The target is the bacterial mRNA interferase MqsR: MTEKRKPTYDLDAVRAWARSSRFSITGSALRSAAALGFSSPDVVTAIQTIERKHFAKSMTSYADHREWQDVYHVPSEAGLLYVKFRADLVTEFLLLSFKEKSDG

The starting binder is an antibody Fv: VH: QVQLVESGGGLVQPGGSLRLSCAASGLTISDYDMNWVRQAPGKGLEWVSVITDDGSTNYADSVKGRFTISRHNSKNTLYLEMNSLRPEDTAVYYCARLEFGQNYLMDVWGQGTTVTVSS VL: DIQLTQSPSSLSASVGDRVTITCQASQDIGRYLNWYQQKPGKAPKLLIYDAFILQTGVPSRFSASGSGTDFTFTISSLQPEDIATYYCQHMDYFSTLESTFGGGTKVEIK

The two are predicted to dock like this:
């Protein structure tokens, strides 16, 4: 597992993707978003608010060392969000996490 | 290019065991909630079990305690381990991906594998 | 446990007829209801999700509506290739993660 201090993915492309018919989210990310009161459209709206200054890290996954995941800490009405996504060959990107940022 | 292929069905006596496999290509099964759905001859669809992307599981009451859903991530394969089989478990078994964009969708299905429980 | 009651269990209609199928949920499920088509010997195919949204590539003669407990699926002009069994389906997205299917409606051409 590796981390880096620069985003792997273009944030403008991610925001555009989230508005598109290719938007895709894991079940765990959707369930944790719902636990915070975010519907699927609310998740899309929150992604539109992400700014470069919210970037936390880019990291490789345990399962695939070539797979970079970008992490952002995003302010919201539900508190500070932990938002993580990666590239996907079919859906352009995949939203892997949308949950309350915990200390750590 | 996205494909699910079930295998491992066959004829088994009541009380026997069987393990079904669902091999995935063009998708990574650990990214999704994966399901087993069955259909008895001439009957409707019956949900059997789910394993979520983060590993939580649930089962229909009719199979709880007898069936176990699992996956092997490096083989990209979903499993259904069936024990204490009964004649009413006779069905075509489908694996299906639950994909989330805007809602819950079973958008990719395998072709099914047939399990027959008969003496 | 949420139950889905589909009506009718079967129907016969002529090519060009308007066909209507209903699905009633045992409790309020909002718009979390999908419709699937299954042709003989084939896996089910998603037609409609979120109560009324057509999946990409689904002909416009298919439509659906409803929310809460009462849902309707319509084929505006039945075609020979629409011979199939149709299922409504709900998943409990926040709680049990259980999927529930209606009993199905078999559609035949006269």
């Amino acid at each position: 597992m590796t981390e880096k201090r620069k985003p792997t993915y273009d944030l403008d492309a991610v925001r555009a993707w989230a508005r598109s018919s290719r938007f895709s989210i894991t079940g765990s990310a959707l369930r944790s978003a719902a636990a915070l009161g975010f519907s699927s459209p609310d998740v899309v709206t929150a992604i539109q608010t992400i700014e470069r200054k919210h970037f936390a890290k880019s990291m490789t996954s345990y399962a695939d060392h070539r797979e970079w995941q970008d992490v952002y800490h995003v302010p919201s009405e539900a508190g500070l969000l932990y938002v993580k996504f990666r590239a996907d060959l079919v859906t352009e990107f995949l939203l892997l996490s949308f949950k309350e940022k915990s200390d750590g | 290019q996205v494909q699910l292929v079930e295998s491992g069905g066959g004829l088994v006596q009541p009380g026997g065991s069987l393990r079904l496999s669902c091999a995935a290509s063009g998708l990574t099964i650990s990214d999704y909630d994966m399901n087993w759905v069955r259909q008895a001859p001439g009957k409707g669809l019956e949900w059997v079990s789910v394993i979520t992307d983060d590993g939580s599981t649930n089962y229909a009451d009719s199979v709880k305690g007898r069936f176990t859903i699992s996956r092997h991530n490096s083989k990209n394969t979903l499993y259904l381990e069936m024990n204490s089989l009964r004649p009413e478990d006779t069905a075509v078994y489908y694996c299906a991906r639950l994909e989330f964009g805007q809602n819950y969708l079973m958008d990719v299905w395998g072709q099914g594998t047939t399990v027959t429980v008969s003496s | 446990d949420i139950q889905l009651t589909q009506s009718p269990s079967s129907l016969s209609a002529s090519v060009g007829d308007r066909v209507t199928i209903t699905c009633q949920a045992s409790q309020d499920i909002g718009r979390y209801l999908n419709w699937y088509q299954q042709k003989p010997g084939k896996a089910p195919k998603l037609l409609i999700y979120d109560a009324f949204i057509l999946q990409t590539g689904v002909p416009s003669r298919f439509s659906a509506s409803g929310s809460g407990t009462d849902f309707t699926f319509t084929i505006s002009s039945l075609q020979p290739e629409d011979i199939a069994t149709y299922y409504c389906q709900h998943m409990d997205y926040f709680s049990t993660l259980e999927s529930t299917f209606g009993g199905g409606t078999k559609v035949e051409i006269k």

Antibody residues are marked HC (heavy chain) or LC (light chain) and numbered sequentially along each chain; unmarked residues belong to MqsR. The site includes a loop through Ser24 and Ile25, a helix from Gly27 to Ala34, and strand residues Arg86 and Leu94. All structures and binding effects here come from a prediction model, not a laboratory test. The starting design is our first running best.

HC Asp53 hydrogen-bonds to Ser28 and salt-bridges Arg31, while HC Phe100 pairs backbones with Ile25 and packs against Ile25, Gly27 and Leu30. Judge HC Asp53Tyr + HC Phe100Trp: does predicted binding drop? Yes, steeply. No reliable pose emerges. The lost charge is a suspect, but so is the added bulk.

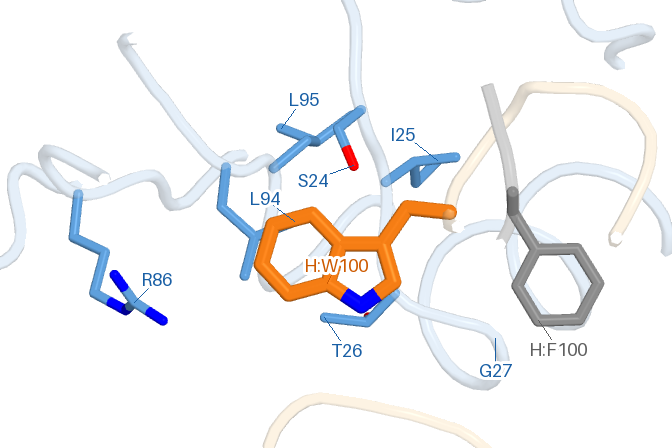
HC Phe100Trp, overlaid on the earlier pose near Ile25 and Gly27, with the old side chain gray, the new orange and target residues blue. Throughout, dashed lines are the polar contacts of just the one model drawn; the description keeps to bonds found in a majority of the models.

LC Leu97 rests against Arg31, the salt-bridge partner of HC Asp53. Is HC Asp53Tyr + LC Leu97Tyr predicted to strengthen or weaken binding? To weaken it greatly. The model cannot place the antibody with confidence; two new rings may crowd the arginine.

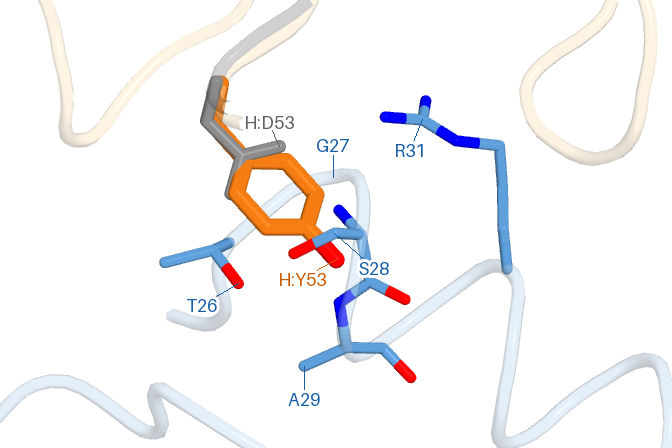
HC Asp53Tyr, overlaid on the earlier pose near Ser28 and Arg31.

HC Asp31 salt-bridges Arg86, touches Leu94 and lies near the like-charged Asp88; HC Asp33 salt-bridges Arg31. Is HC Asp31Gln + HC Asp33Asn predicted to be better, worse or the same as the running best? Far worse, with an uncertain pose. Neutral amides can hydrogen-bond, but probably cannot replace the charge pairing.

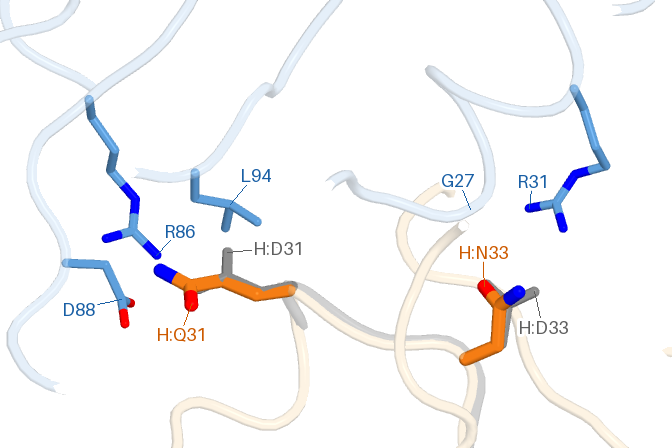
HC Asp31Gln + HC Asp33Asn, overlaid on the earlier pose near Arg31, Arg86 and Asp88.

Take HC Asp33 on Arg31 again, with HC Phe100 along Ile25, Gly27 and Leu30. Is HC Asp33Glu + HC Phe100Ile bad news for predicted binding? Yes, it suffers. The glutamate keeps the salt bridge, but the isoleucine touches only Leu30 and the backbone bond disappears. That suggests a ring fits better, though neither mutation is isolated.

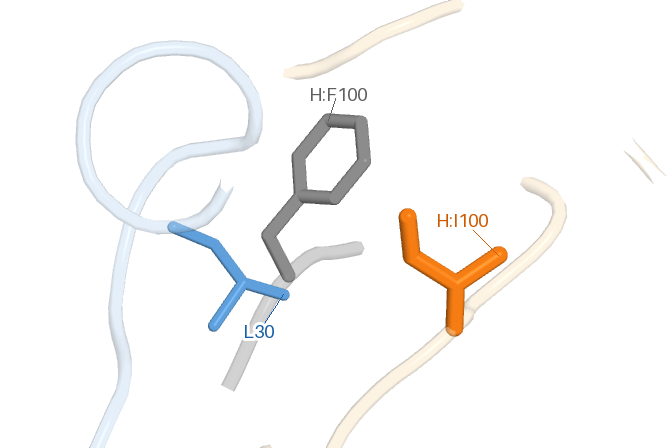
HC Phe100Ile near Leu30, with the old binder overlaid on the new pose.

HC Thr52 packs against Arg31, which HC Asp33 also engages. Does predicted binding drop with HC Asp33Glu + HC Thr52Gln? Yes, sharply, and no dependable pose remains. Two longer side chains may overfill the space around the arginine.

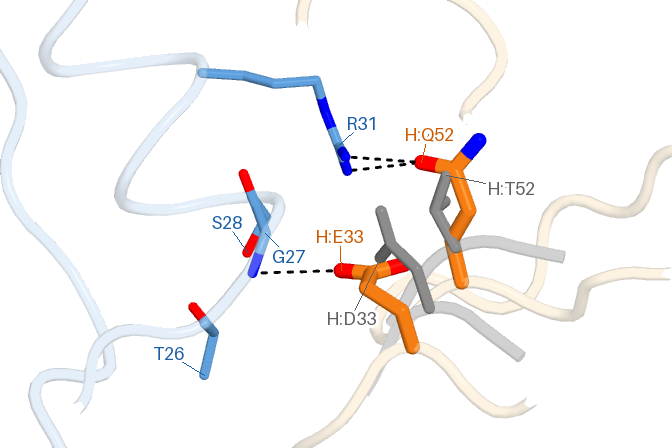
HC Asp33Glu + HC Thr52Gln near Ser28 and Arg31.

LC Tyr93 only grazes Arg31. Should we expect LC Tyr93Asp to strengthen or weaken binding? To weaken it greatly. The placement becomes doubtful despite the arginine nearby, perhaps because a carboxylate is poorly accommodated near nonpolar Leu30 and Ala34.

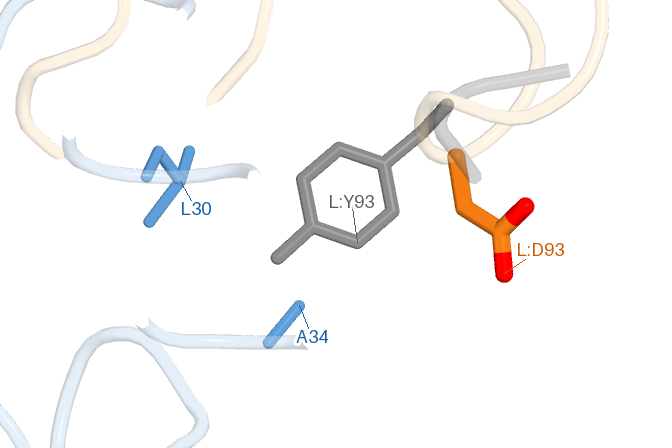
LC Tyr93Asp near Leu30 and Ala34.

Return to HC Asp53, which holds both Ser28 and Arg31. How does HC Asp53Leu alone compare with the running best in predicted binding? Far worse, without a credible pose. Leucine is similar in shape but offers neither charge nor side-chain hydrogen bonds, so that polar chemistry likely matters.

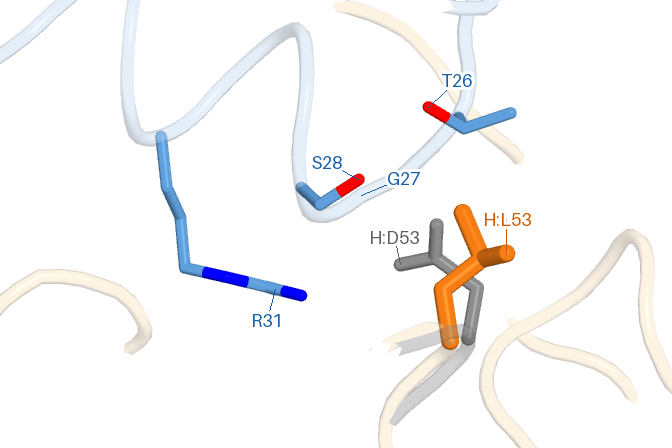
HC Asp53Leu, overlaid on the earlier pose near Ser28 and Arg31.

HC Asp54 leans on Ser28, and HC Tyr104 has no consistent target contact. Is HC Asp54Lys + HC Tyr104Trp bad news for modelled binding? Yes, very bad, and the pose is unresolved. Lysine might repel Arg31, or tryptophan might disturb the third HC loop.

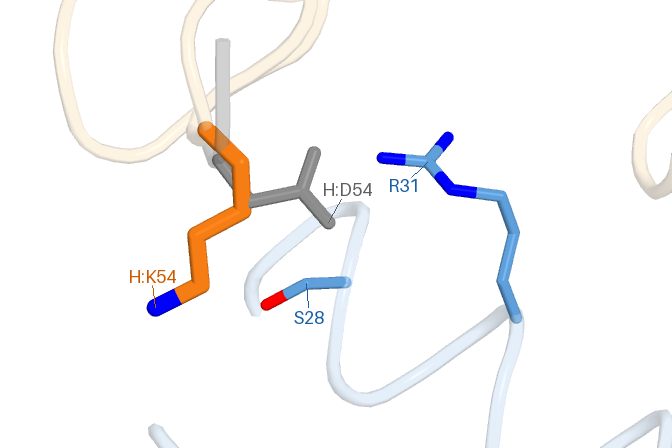
HC Asp54Lys near Ser28 and Arg31.

Stay with HC Asp54 against Ser28 and judge HC Asp54Leu: does predicted binding drop? No, it holds about steady. Leucine still touches Ser28, so this acid seems dispensable. The pose shifts, trading the backbone bond to Ile25 for one between HC Asp31 and Gly27. The running best stays.

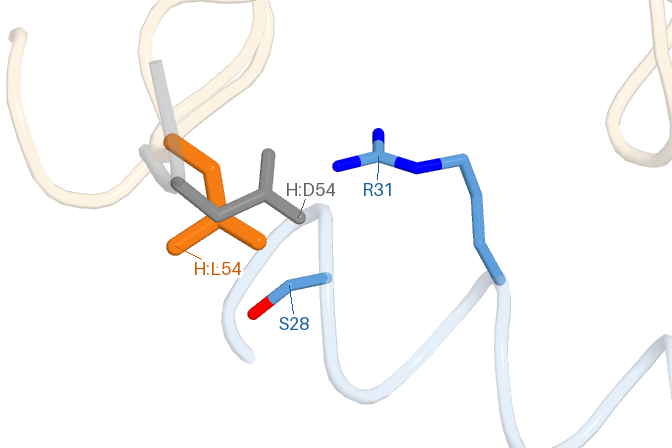
HC Asp54Leu near Ser28 and Arg31.

HC Gly101 brushes Phe23, Ser24, Ile25 and Ser40, while HC Asp33 pairs with Arg31. Is HC Asp33Leu + HC Gly101Arg predicted to strengthen or weaken binding? To weaken it severely. No convincing complex forms; losing a salt bridge and crowding a glycine position are both plausible causes.

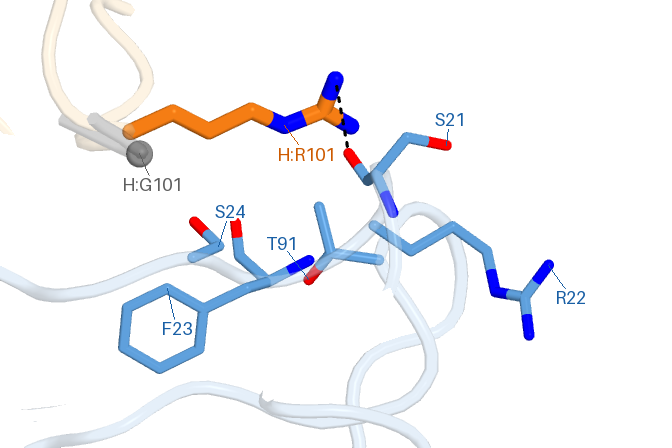
HC Gly101Arg near Phe23 and Ser24.

LC Leu97 packs on Arg31. Is LC Leu97Asp expected to bind better, worse or the same? Far worse, with no trustworthy pose. Arginine has a hydrocarbon stem as well as a charged tip, and this position probably needs nonpolar packing more than another acid.

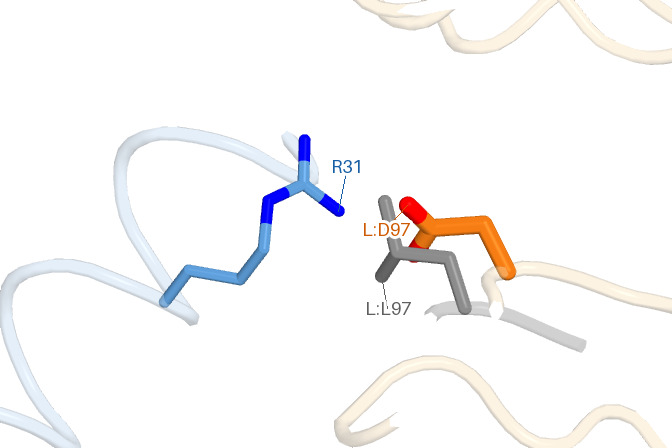
LC Leu97Asp beside Arg31.

HC Phe100 lies along Ile25, Gly27 and Leu30, while HC Gln102 skims Phe23 and Ser40. Is HC Phe100Tyr + HC Gln102Trp bad news for predicted binding? No, good news: it rises, and this variant becomes the running best. In a shifted pose, the tryptophan packs against Ser40 and HC Leu105 reaches Thr91, while the tyrosine has no stable contact and HC Glu99 releases Ser24. Added packing may help, but neither mutation can claim the gain alone.

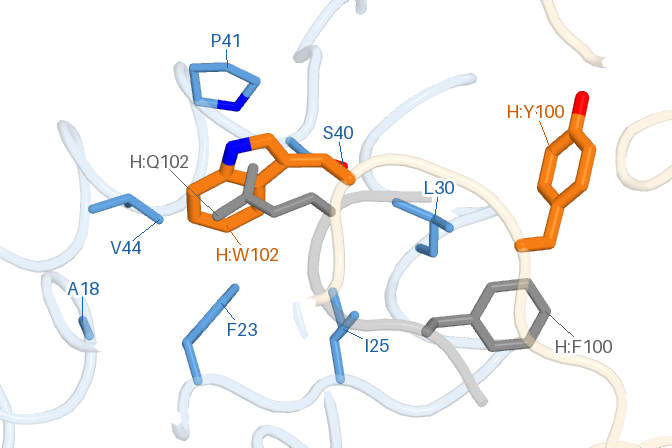
HC Phe100Tyr + HC Gln102Trp near Phe23, Ile25, Ser40 and Pro41.

LC Phe94 sits against Ala34. Does LC Phe94Leu lower predicted binding? No, it stays about level. Leucine keeps that contact, suggesting that a smaller hydrophobe suffices. HC Tyr100 picks up Ile25 as the pose moves, but contacts with Leu94 and Thr91 are lost. The mutation is not kept.

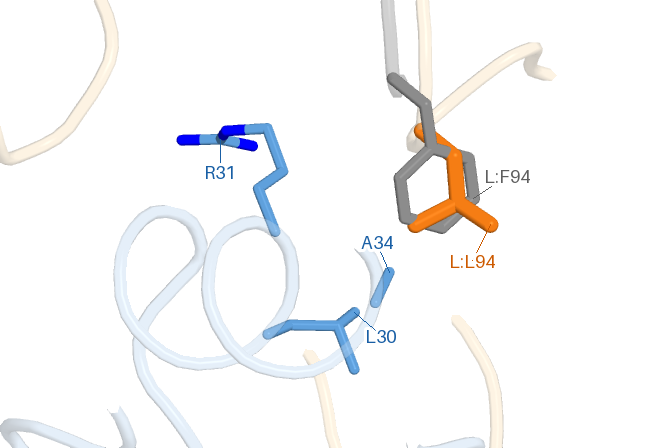
LC Phe94Leu near Leu30 and Ala34.

HC Asp31 still salt-bridges Arg86 beside Asp88 and Leu94, and HC Asn103 lightly touches Phe23, Ser24 and Ile25. Is HC Asp31Gln + HC Asn103Met predicted to strengthen or weaken binding? To weaken it greatly, leaving the pose in doubt. Both variants containing HC Asp31Gln fare poorly, which hints that the Arg86 bridge matters, though each carries a second mutation.

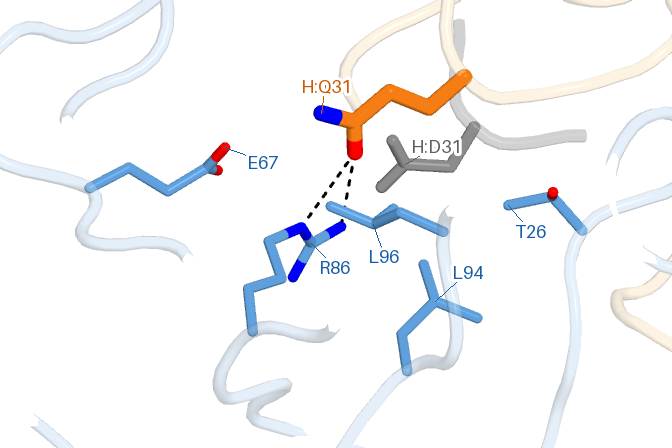
HC Asp31Gln near Arg86 and Leu94.

HC Tyr32 packs against Leu94, and HC Asp53 holds Ser28 and Arg31. Is HC Tyr32Asn + HC Asp53Glu predicted to be better, worse or the same? Far worse, and the model settles on no clear arrangement. The charge is preserved, so glutamate's extra length or the missing ring may be responsible.

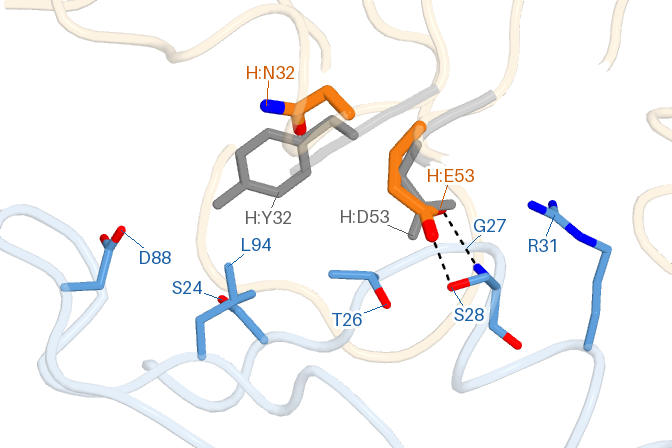
HC Tyr32Asn + HC Asp53Glu near Ser28, Arg31 and Leu94.

In the running best, LC Tyr93 packs against Leu30. Is LC Tyr93Ile bad news for predicted binding? No, it rises substantially, giving a new running best. The isoleucine's backbone hydrogen-bonds to Arg31. The pose shifts so that HC Asp53 bonds to the Gly27 backbone and HC Tyr100 pairs with Ile25, while packing on Ser40, Thr91 and Leu94 is lost at HC Trp102, HC Leu105 and HC Tyr32, respectively. A compact hydrophobe may let the helix seat better, whereas the earlier aspartate was small but charged.

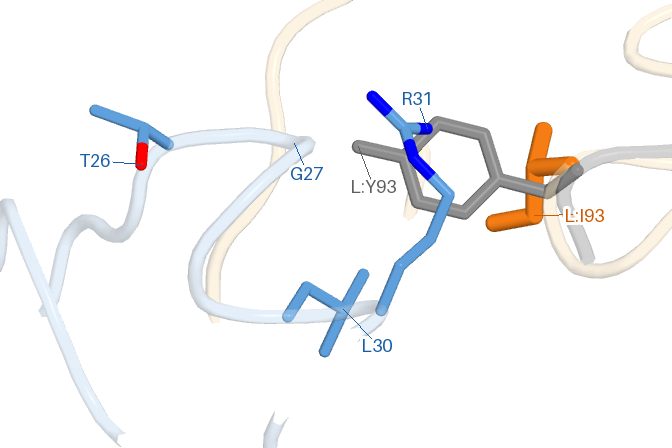
LC Tyr93Ile near Leu30 and Arg31.

HC Thr52 touches Arg31, and LC Phe94 now covers both Leu30 and Ala34. Judge HC Thr52Val + LC Phe94His: does predicted binding drop? Yes, steeply. Valine retains Arg31, but histidine keeps only Ala34, and HC Tyr100 loses Ile25 as the pose moves. A more polar ring may suit this patch poorly, although the missing threonine hydroxyl could also matter.

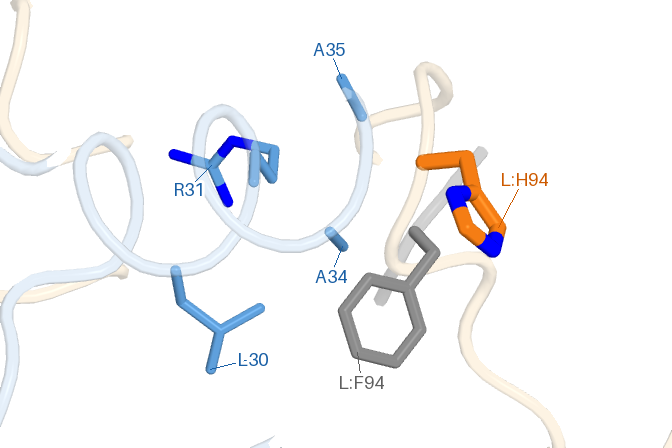
LC Phe94His near Leu30 and Ala34.

The overall best carries HC Phe100Tyr + HC Gln102Trp + LC Tyr93Ile and is predicted to bind far better than the start, with a confidently modelled interface: VH: QVQLVESGGGLVQPGGSLRLSCAASGLTISDYDMNWVRQAPGKGLEWVSVITDDGSTNYADSVKGRFTISRHNSKNTLYLEMNSLRPEDTAVYYCARLEYGWNYLMDVWGQGTTVTVSS VL: DIQLTQSPSSLSASVGDRVTITCQASQDIGRYLNWYQQKPGKAPKLLIYDAFILQTGVPSRFSASGSGTDFTFTISSLQPEDIATYYCQHMDIFSTLESTFGGGTKVEIK

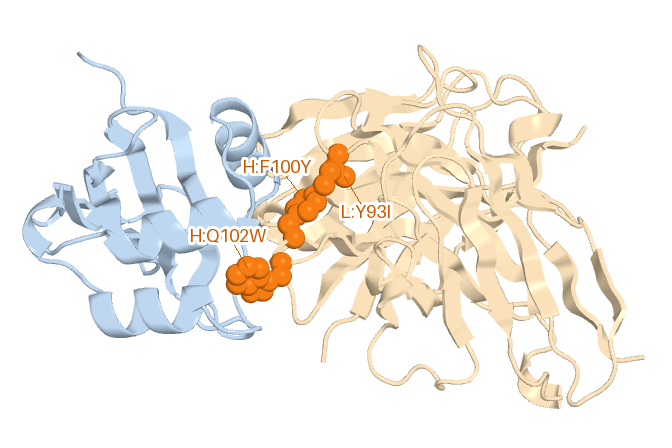
The whole final complex, with the target pale blue, the binder pale orange and the mutated side chains as orange spheres.

What, then, does MqsR want? The predictions favor acids at HC 33 and HC 53 around Arg31, and at HC 31 facing Arg86. The clearest case is HC Asp53, which also hydrogen-bonds to Thr26, Gly27 and Ser28. HC Thr52 and LC Leu97 supply packing around Arg31.

They also favor rings in the third HC loop. In the final model, HC Tyr100 pairs backbones with Ile25 and covers Gly27 and Leu30. HC Trp102 packs against Arg19, Phe23, Pro41 and Val44 and bonds to the Ser20 backbone, while the HC Gly101 backbone bonds to Ser40. Along the helix, the preference is for hydrophobes: compact isoleucine at LC 93 and phenylalanine at LC 94, where leucine did about as well before LC Tyr93Ile was added.

The predictions argue against removing those three acids, placing aspartate at LC 93 or LC 97, and probably crowding Arg31 with larger side chains. Being near an arginine is not enough to make a position suit an acid.